The target here is an N-acetyltransferase from the Bacteroidota/Chlorobiota group, possibly just one domain of the full protein. N-acetyltransferases move an acetyl group from acetyl-CoA onto an amine. The binder is an antibody Fv, a VH paired with a VL.

Target sequence: MADYPIRNNPEKKRFELSLDGRIAFVDYILLPTRIIYTHTDVPPALEGRGVGSALARHVLDFAREQGLSVQPLCPFIASYMRRHREEYEDLLAPGFRI

Starting binder, VH then VL: VH: QVQLVQSGAEVKKPGESVKVSCKASGYTFTRFNMHWVRQAPGQGLEWMGWIYAGSGRTQYNEKFKGRVTITADKSTSTAYMELSSLRSEDTAVYYCARPLLGLAYWGQGTTVTVSS VL: DIQMTQSPSSLSASVGDRVTITCKASQNINNLLAWYQQKPGKAPKLLISSATTLFSGVPSRFSGSGSGTDFTLTISSLQPEDFATYFCQQHQSTPYTFGQGTKVEIK

Modelled complex:
């Protein structure tokens, strides 16, 4: 599996994947016990290369490693969690469903 | 309340193994990583690895490559750290800890003494 | 591995003093820096996460600042119970390395 380098940009409040001079990202709002993923952007030029999935795995694994629950306002992240329920459904913040 | 209760002190000889337990309560055990950190006498803190109890996935500090094994038993909400091929420099207090951005909740520590 | 270097390694101060401890990362860790207090014979206690966020129950005299590579823990008015060793730790990427510690002694 390609292991794309993903950077947390706290100034812009997003995770970034830079590839071929382009940036894919996931925007977040960080709260004391949870992280809200609000928007995902994968440039069309990066589609079909596993970039979106790599981002989704990274941001969900980040939440787990930091002990945060996840509020997936972003449809892309919510959809990824639905497709991988057995691995990620337990991250859902209380009162949220995918 | 989150509680992490560790097994008691151990005295070992070089070349032996030690297995320390950490029983978790007050939260959903399978939802969070459990970290292991050690502290040699008079020294700083050293991160050893973590396990995600939900899947059994682990990550280890390469310093301990091949000598540390971290496991979890979901039915008892207990994490384990086993360190093999013990050396005198492995004498330390071993802690389990659960994250919330930093390591927010810690076990009381388990003293492991390795002496010839 | 990301190296974390604390300064000073020890200090002496009086009750009421302002105490400042610094922590430098060998590479950018954004704001993913935690501070811990440890008293002899006890497990560390989390004081601050994400460089600036006070953990629940931590007195407001503790504060953290910094981002990137340079971070500071400040105790605005040192109290007798603040005699301890303080550690920083980066929590961005494994191995989650700690600083070597700063021992705060009361004059």

Numbering is sequential along each chain, not an antibody scheme. H: and L: mark the binder's heavy and light chains; residues without a prefix, or called the target's, belong to the enzyme.

The site centers on the end of a helix and the loop after it: F62, R64, E65, Q66, G67 and L68. Around it sit N8 and P10, the L30 to P32 stretch with T33, and an acidic patch with E86, E87 and D90 leading into L91 and L92. So it mixes greasy spots, exposed backbone and a lot of negative charge, with R64 as a positive exception.

In the starting model, H:R31 and H:Y52 reach D90, H:R57 pairs with D61 and E87, and H:L101 packs against L30, Q66 and L68. On the light chain, L:L32 covers F62, L:H91 holds Q66, and L:Y96 hydrogen-bonds to E65.

Structures and outcomes are computed, not measured: each shift in binding reflects how favorably a structure prediction model rates that variant's interface. Whether any of these designs really binds is unknown. Each variant is compared with the parent, meaning the best design at that point.

### Variant 1: L:L32D

L:L32D and binding to the target. Predicted direction: downward. The parent stays the starting design. L:L32 sits in CDR-L1 and packs on the target's F62. The model can't place D32 with any confidence, so that packing can't be counted on. The likely reason is that a charged acid is a poor partner for a phenyl ring.

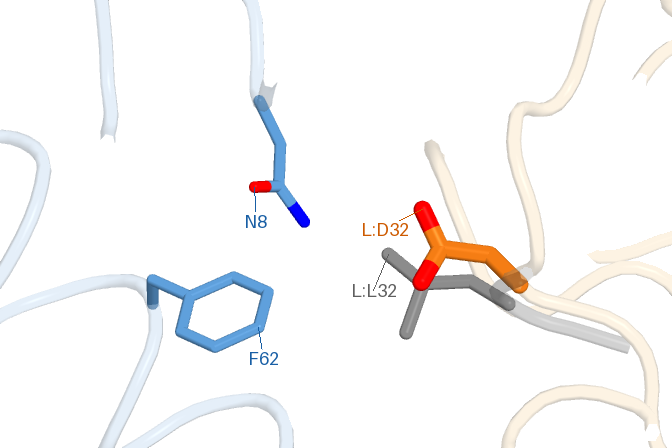
L:L32D near the target's N8 and F62, with the old side chain in gray, the new one in orange and target residues in blue. Only one of the repeated predictions is pictured each time, with dashes for its possible hydrogen bonds; only those that persist from model to model count as bonds in the text.

### Variant 2: H:S55K with L:A51F

After H:S55K and L:A51F, the predicted affinity for the target is higher, and this pair becomes the parent. H:S55 in CDR-H2 has no steady target contact; K55 makes a loose one with E86. L:A51 in CDR-L2 touches nothing on the target, and neither does F51. A positive charge near an acidic patch is plausibly useful, but the swaps came together, so neither gets sole credit.

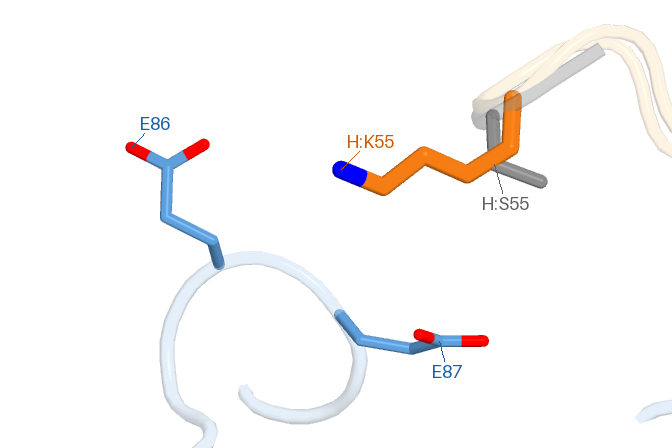
H:S55K beside the target's E86 and E87.

### Variant 3: H:F32Y with H:P99R

The H:F32Y and H:P99R change seems to hurt, by the model's estimate, and the parent stays put. In CDR-H1, Y32 still packs on G67 as F32 did. In CDR-H3, P99 only packs on Q66, while R99 adds hydrogen bonds to Q66 and to the backbone of E65. Meanwhile H:L101 loses its packing on L30. New polar contacts don't guarantee a better prediction, and the contacts alone don't settle why this one falls.

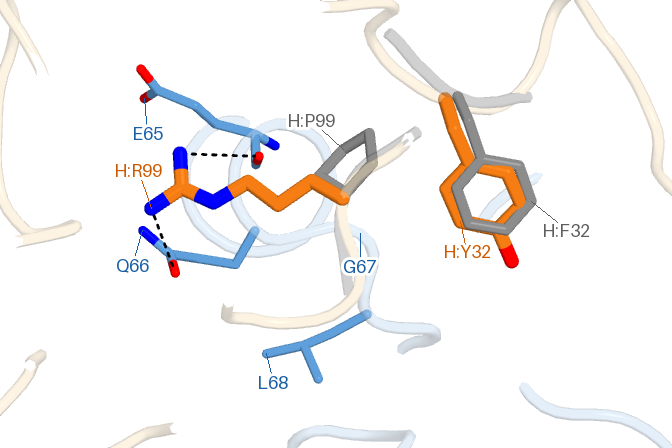
H:F32Y and H:P99R around the target's E65, Q66, G67 and L68.

### Variant 4: H:R31N with H:N33D

Predicted interface quality for H:R31N plus H:N33D against the target: likely worse than that of the parent, which is kept. Both positions are in CDR-H1. N31 keeps the hydrogen bond to D90's backbone that R31 makes, and packs on D90 too. At 33, N and D alike only brush R64 and E65. One possible cost is D33's negative charge close to E65, but the contacts barely move and the two swaps can't be separated.

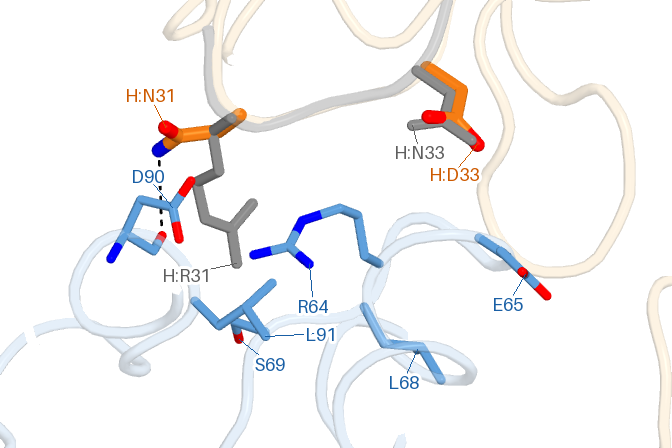
H:R31N and H:N33D near the target's R64, E65 and D90.

### Variant 5: L:S50L

L:S50L and binding to the target. Predicted direction: none, so the parent is unchanged. S50, in CDR-L2, makes only slight contact with the target's L30, whereas L50 packs against it properly. Leucine on leucine is a sensible match, yet the prediction doesn't reward it. Perhaps this edge of the site has little to give.

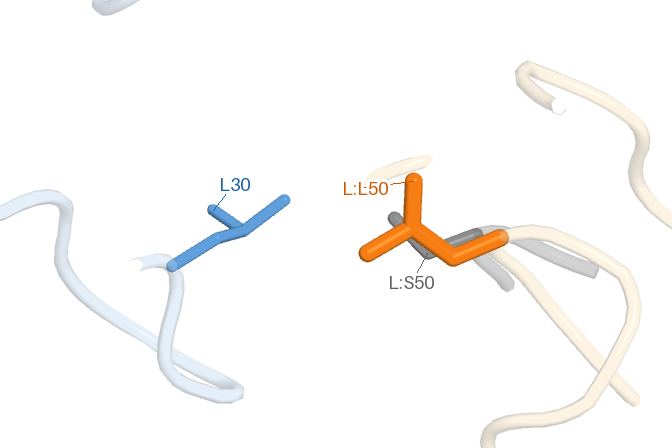
L:S50L beside the target's L30.

### Variant 6: H:K55S with L:L32Y

After H:K55S and L:L32Y, the predicted affinity for the target is lower, and the parent remains. K55S undoes an earlier swap and drops the loose contact with E86. In CDR-L1, Y32 still packs on F62 and gains packing and a hydrogen bond with N8, while neighboring L:N30 loses its own packing on N8. Some of the gain may therefore just replace an existing contact. Which swap costs more is unclear.

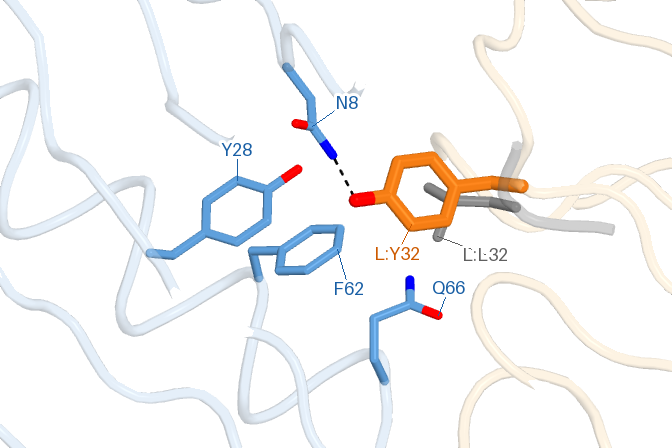
L:L32Y near the target's N8, F62 and Q66.

### Variant 7: H:R31Y with L:Y96F

The H:R31Y and L:Y96F change seems to do nothing in the prediction, so the parent carries on. In CDR-H1, Y31 packs on D90 but gives up R31's hydrogen bond to D90's backbone. In CDR-L3, F96 has no hydroxyl and loses Y96's hydrogen bond to E65. L:N31 also stops packing on P10. The contacts don't explain how these losses leave the prediction level.

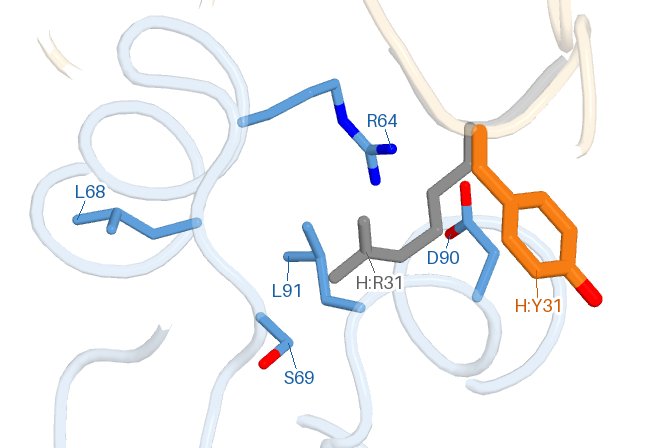
H:R31Y near the target's R64, D90 and L91.

### Variant 8: H:R57H

Predicted interface quality for H:R57H against the target: likely equal to that of the parent, which stays. In CDR-H2, R57 forms a salt bridge with E87 but also sits close to R64, another positive charge. H57 has no steady contact with the target. Perhaps the attraction to E87 and the repulsion from R64 roughly cancel, so little is lost when both go.

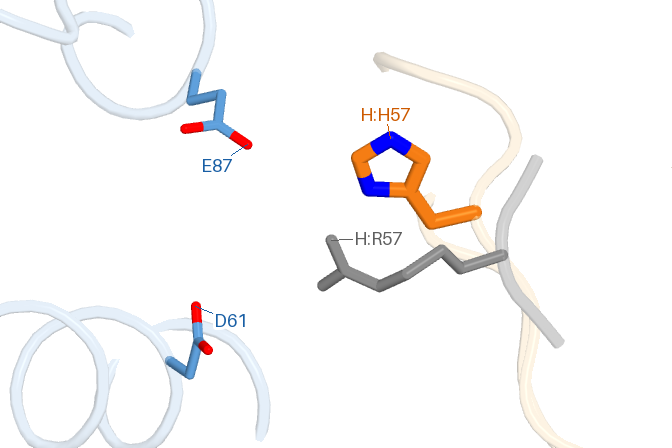
H:R57H near the target's D61 and E87.

### Variant 9: H:L100V with L:N30D

H:L100V, L:N30D and binding to the target. Predicted direction: upward, and both swaps join the parent. In CDR-H3, V100 packs on T33 just as L100 did. In CDR-L1, D30 keeps N30's packing on N8. The visible change is elsewhere: H:F32 now also packs on R64, L68 and L91. The direct contacts don't say which swap matters, or how either brings that about.

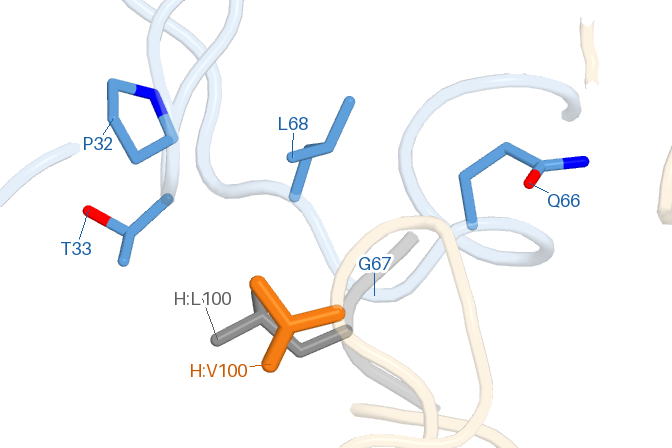
H:L100V near the target's P32, T33 and Q66.

### Variant 10: L:Y96R

After L:Y96R, the predicted affinity for the target is higher, and the swap is carried forward. It happens even though Y96, in CDR-L3, hydrogen-bonds to and packs on E65, while R96 only grazes E65 and Q66. H:R31 gains hydrogen bonds to the backbones of L91 and L92, though H:F32 loses its packing on R64 and L91, and H:R98 loses a hydrogen bond to G67's backbone. A positive charge near E65 is a reasonable explanation, but only an inference.

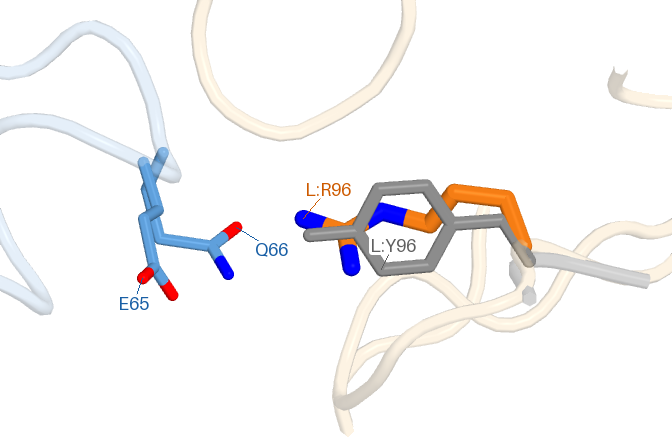
L:Y96R beside the target's E65 and Q66.

### Variant 11: L:L32Q with L:H91S

The L:L32Q and L:H91S change seems to hurt badly in the prediction, so the parent is kept. Q32 makes only weak contact with F62, N8 and Q66 where L32 packs on F62. In CDR-L3, H91 hydrogen-bonds to Q66 through both its backbone and its side chain; S91 loses both bonds. L:D30 gains a salt bridge with R7, which evidently doesn't compensate. The shares of the two swaps can't be split here.

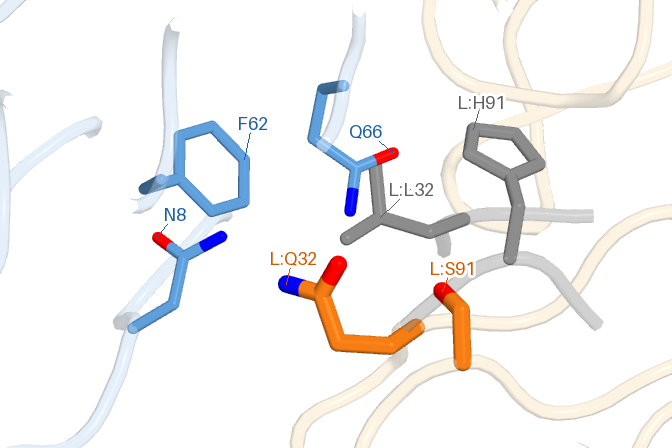
L:L32Q and L:H91S near the target's N8, F62 and Q66.

### Variant 12: L:N31T with L:H91S

Predicted interface quality for L:N31T plus L:H91S against the target: likely far worse than that of the parent, which remains. In CDR-L1, T31 actually packs on P10, which N31 only skims. S91 keeps a side-chain hydrogen bond to Q66 but not H91's backbone one. New hydrogen bonds from H:K55 and L:R96 don't rescue it. H:R31 also loses its bond to L91's backbone. H91S is shared with the previous variant, which makes it a suspect, not a proven cause.

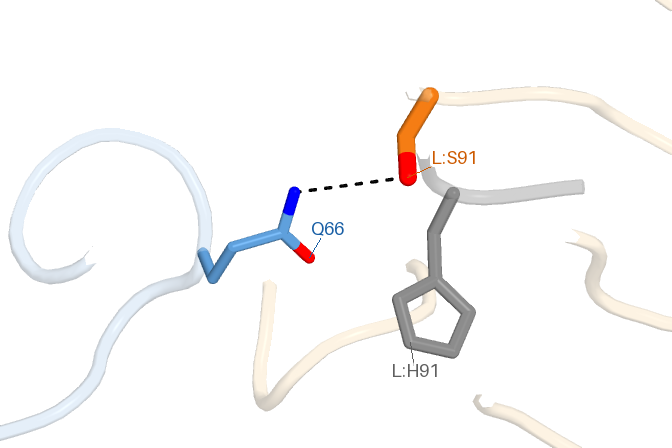
L:H91S beside the target's Q66.

### Variant 13: H:R31K with H:P99M

H:R31K, H:P99M and binding to the target. Predicted direction: downward, with the parent unchanged. R31 hydrogen-bonds to the backbones of D90, L91 and L92; K31 keeps the positive charge but has only a faint contact with D90. M99 packs on Q66 just as P99 does. H:N33 and H:K55 pick up new backbone hydrogen bonds, while H:Y52 loses its bond to R64. Losing R31's bonds is the likeliest cost, though P99M isn't cleared.

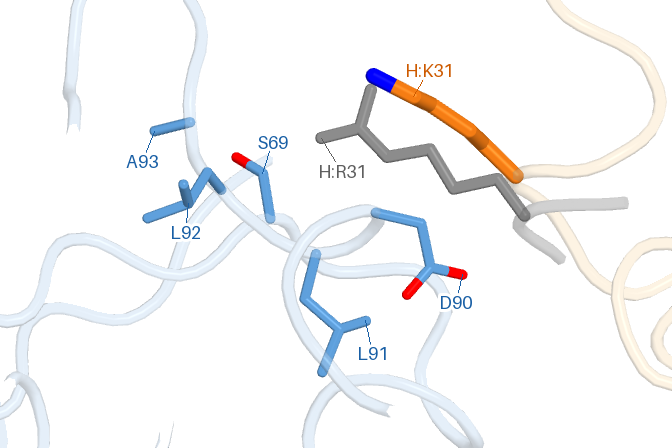
H:R31K near the target's D90, L91 and L92.

### Variant 14: L:D30Q with L:R96T

After L:D30Q and L:R96T, the predicted affinity for the target is lower, and the parent stays. Q30 packs on N8 just as D30 does. T96 has no steady contact, where R96 at least brushes E65 and Q66. H:R31 loses its bond to L91's backbone, and H:R98 regains one to G67's. Removing the positive charge near E65 may be part of the cost, but D30Q changes charge too.

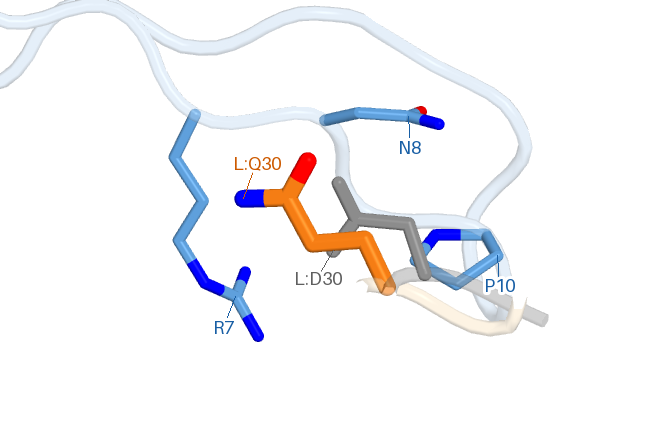
L:D30Q near the target's R7, N8 and P10.

### Variant 15: H:F32K with H:P99Y

The H:F32K and H:P99Y change seems to hurt, again as a prediction, and the parent holds. K32 trades F32's packing on G67 for a hydrogen bond to G67's backbone. Y99 still packs on Q66 and adds a hydrogen bond to it. But H:R31 loses its bonds to the backbones of L91 and L92, and H:Y52 loses its bond to R64. Those losses may outweigh the local gains; the swaps can't be told apart.

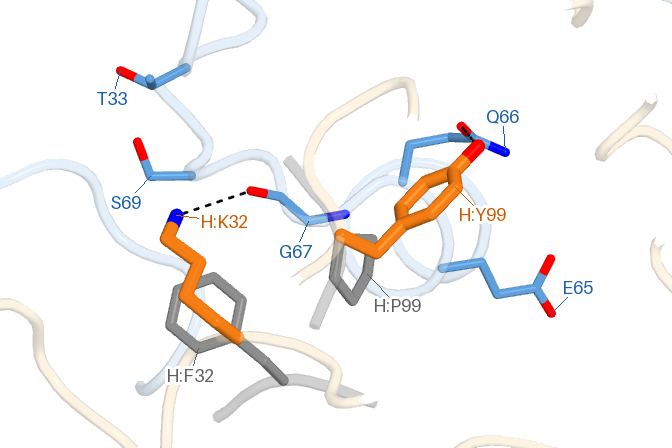
H:F32K and H:P99Y near the target's E65, Q66 and G67.

### Variant 16: H:R57A with L:L32E

Predicted interface quality for H:R57A plus L:L32E against the target: likely far worse than that of the parent, which is retained. A57 drops the salt bridge with E87 along with the nearness to R64. E32 makes only loose contact with F62 and N8, and L:D30 loses its packing on N8. L:R96 gains a salt bridge with E65, to no visible benefit. An acid facing F62 is again the likely problem, though R57A could add to it.

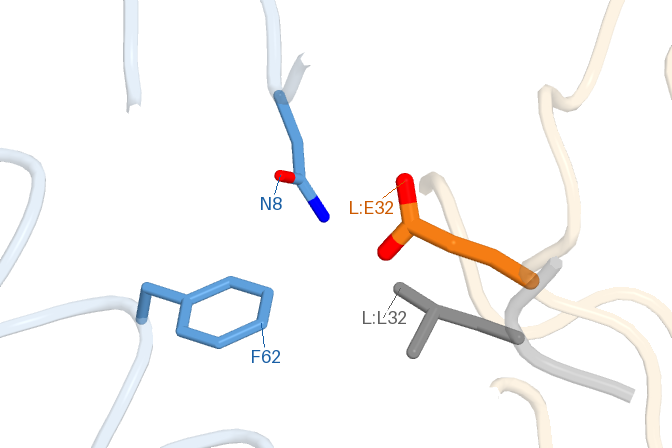
L:L32E near the target's N8 and F62.

### Where it ends up

The overall best is the parent after L:Y96R. It carries H:S55K, H:L100V, L:A51F, L:N30D and L:Y96R, and is predicted to be far better than the starting design.

Final binder, VH then VL: VH: QVQLVQSGAEVKKPGESVKVSCKASGYTFTRFNMHWVRQAPGQGLEWMGWIYAGKGRTQYNEKFKGRVTITADKSTSTAYMELSSLRSEDTAVYYCARPVLGLAYWGQGTTVTVSS VL: DIQMTQSPSSLSASVGDRVTITCKASQNIDNLLAWYQQKPGKAPKLLISSFTTLFSGVPSRFSGSGSGTDFTLTISSLQPEDFATYFCQQHQSTPRTFGQGTKVEIK

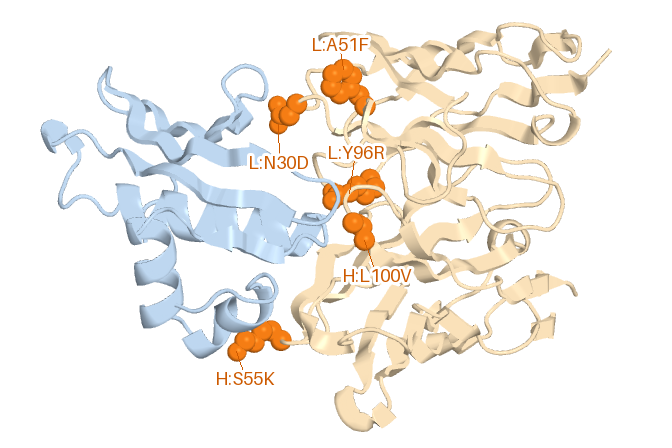
The whole final complex, target in pale blue and binder in pale orange, with side chains that differ from the start as orange spheres.

### What this target wants from a binder

The predictions favor a greasy, uncharged side chain at L:32, facing F62. D alone is worse, and Y, Q and E all fall in pairs, so leucine is the safe choice. They also favor keeping histidine at L:91 to hold Q66: both variants with serine there drop far, though each had a partner swap.

Near E65, arginine at L:96 is the clearest gain, since it was tried alone. Lysine at H:55, by the acidic patch, is promising but never isolated. Positive charge isn't a cure-all, though: R57H is neutral, and K32 and R99 sit in variants that fall.

At H:31, arginine reaches the backbone from D90 to L92 in the final model. N and K come with losses, while Y was neutral in an earlier parent, so the preference is moderate. F at H:32 and P at H:99 are best left alone, as every variant touching them drops, always in combination. L:S50 looks tolerant.

What to avoid, on these predictions, is acid or extra polarity against F62, and trading an established contact for a new hydrogen bond on the assumption that more bonds mean better binding.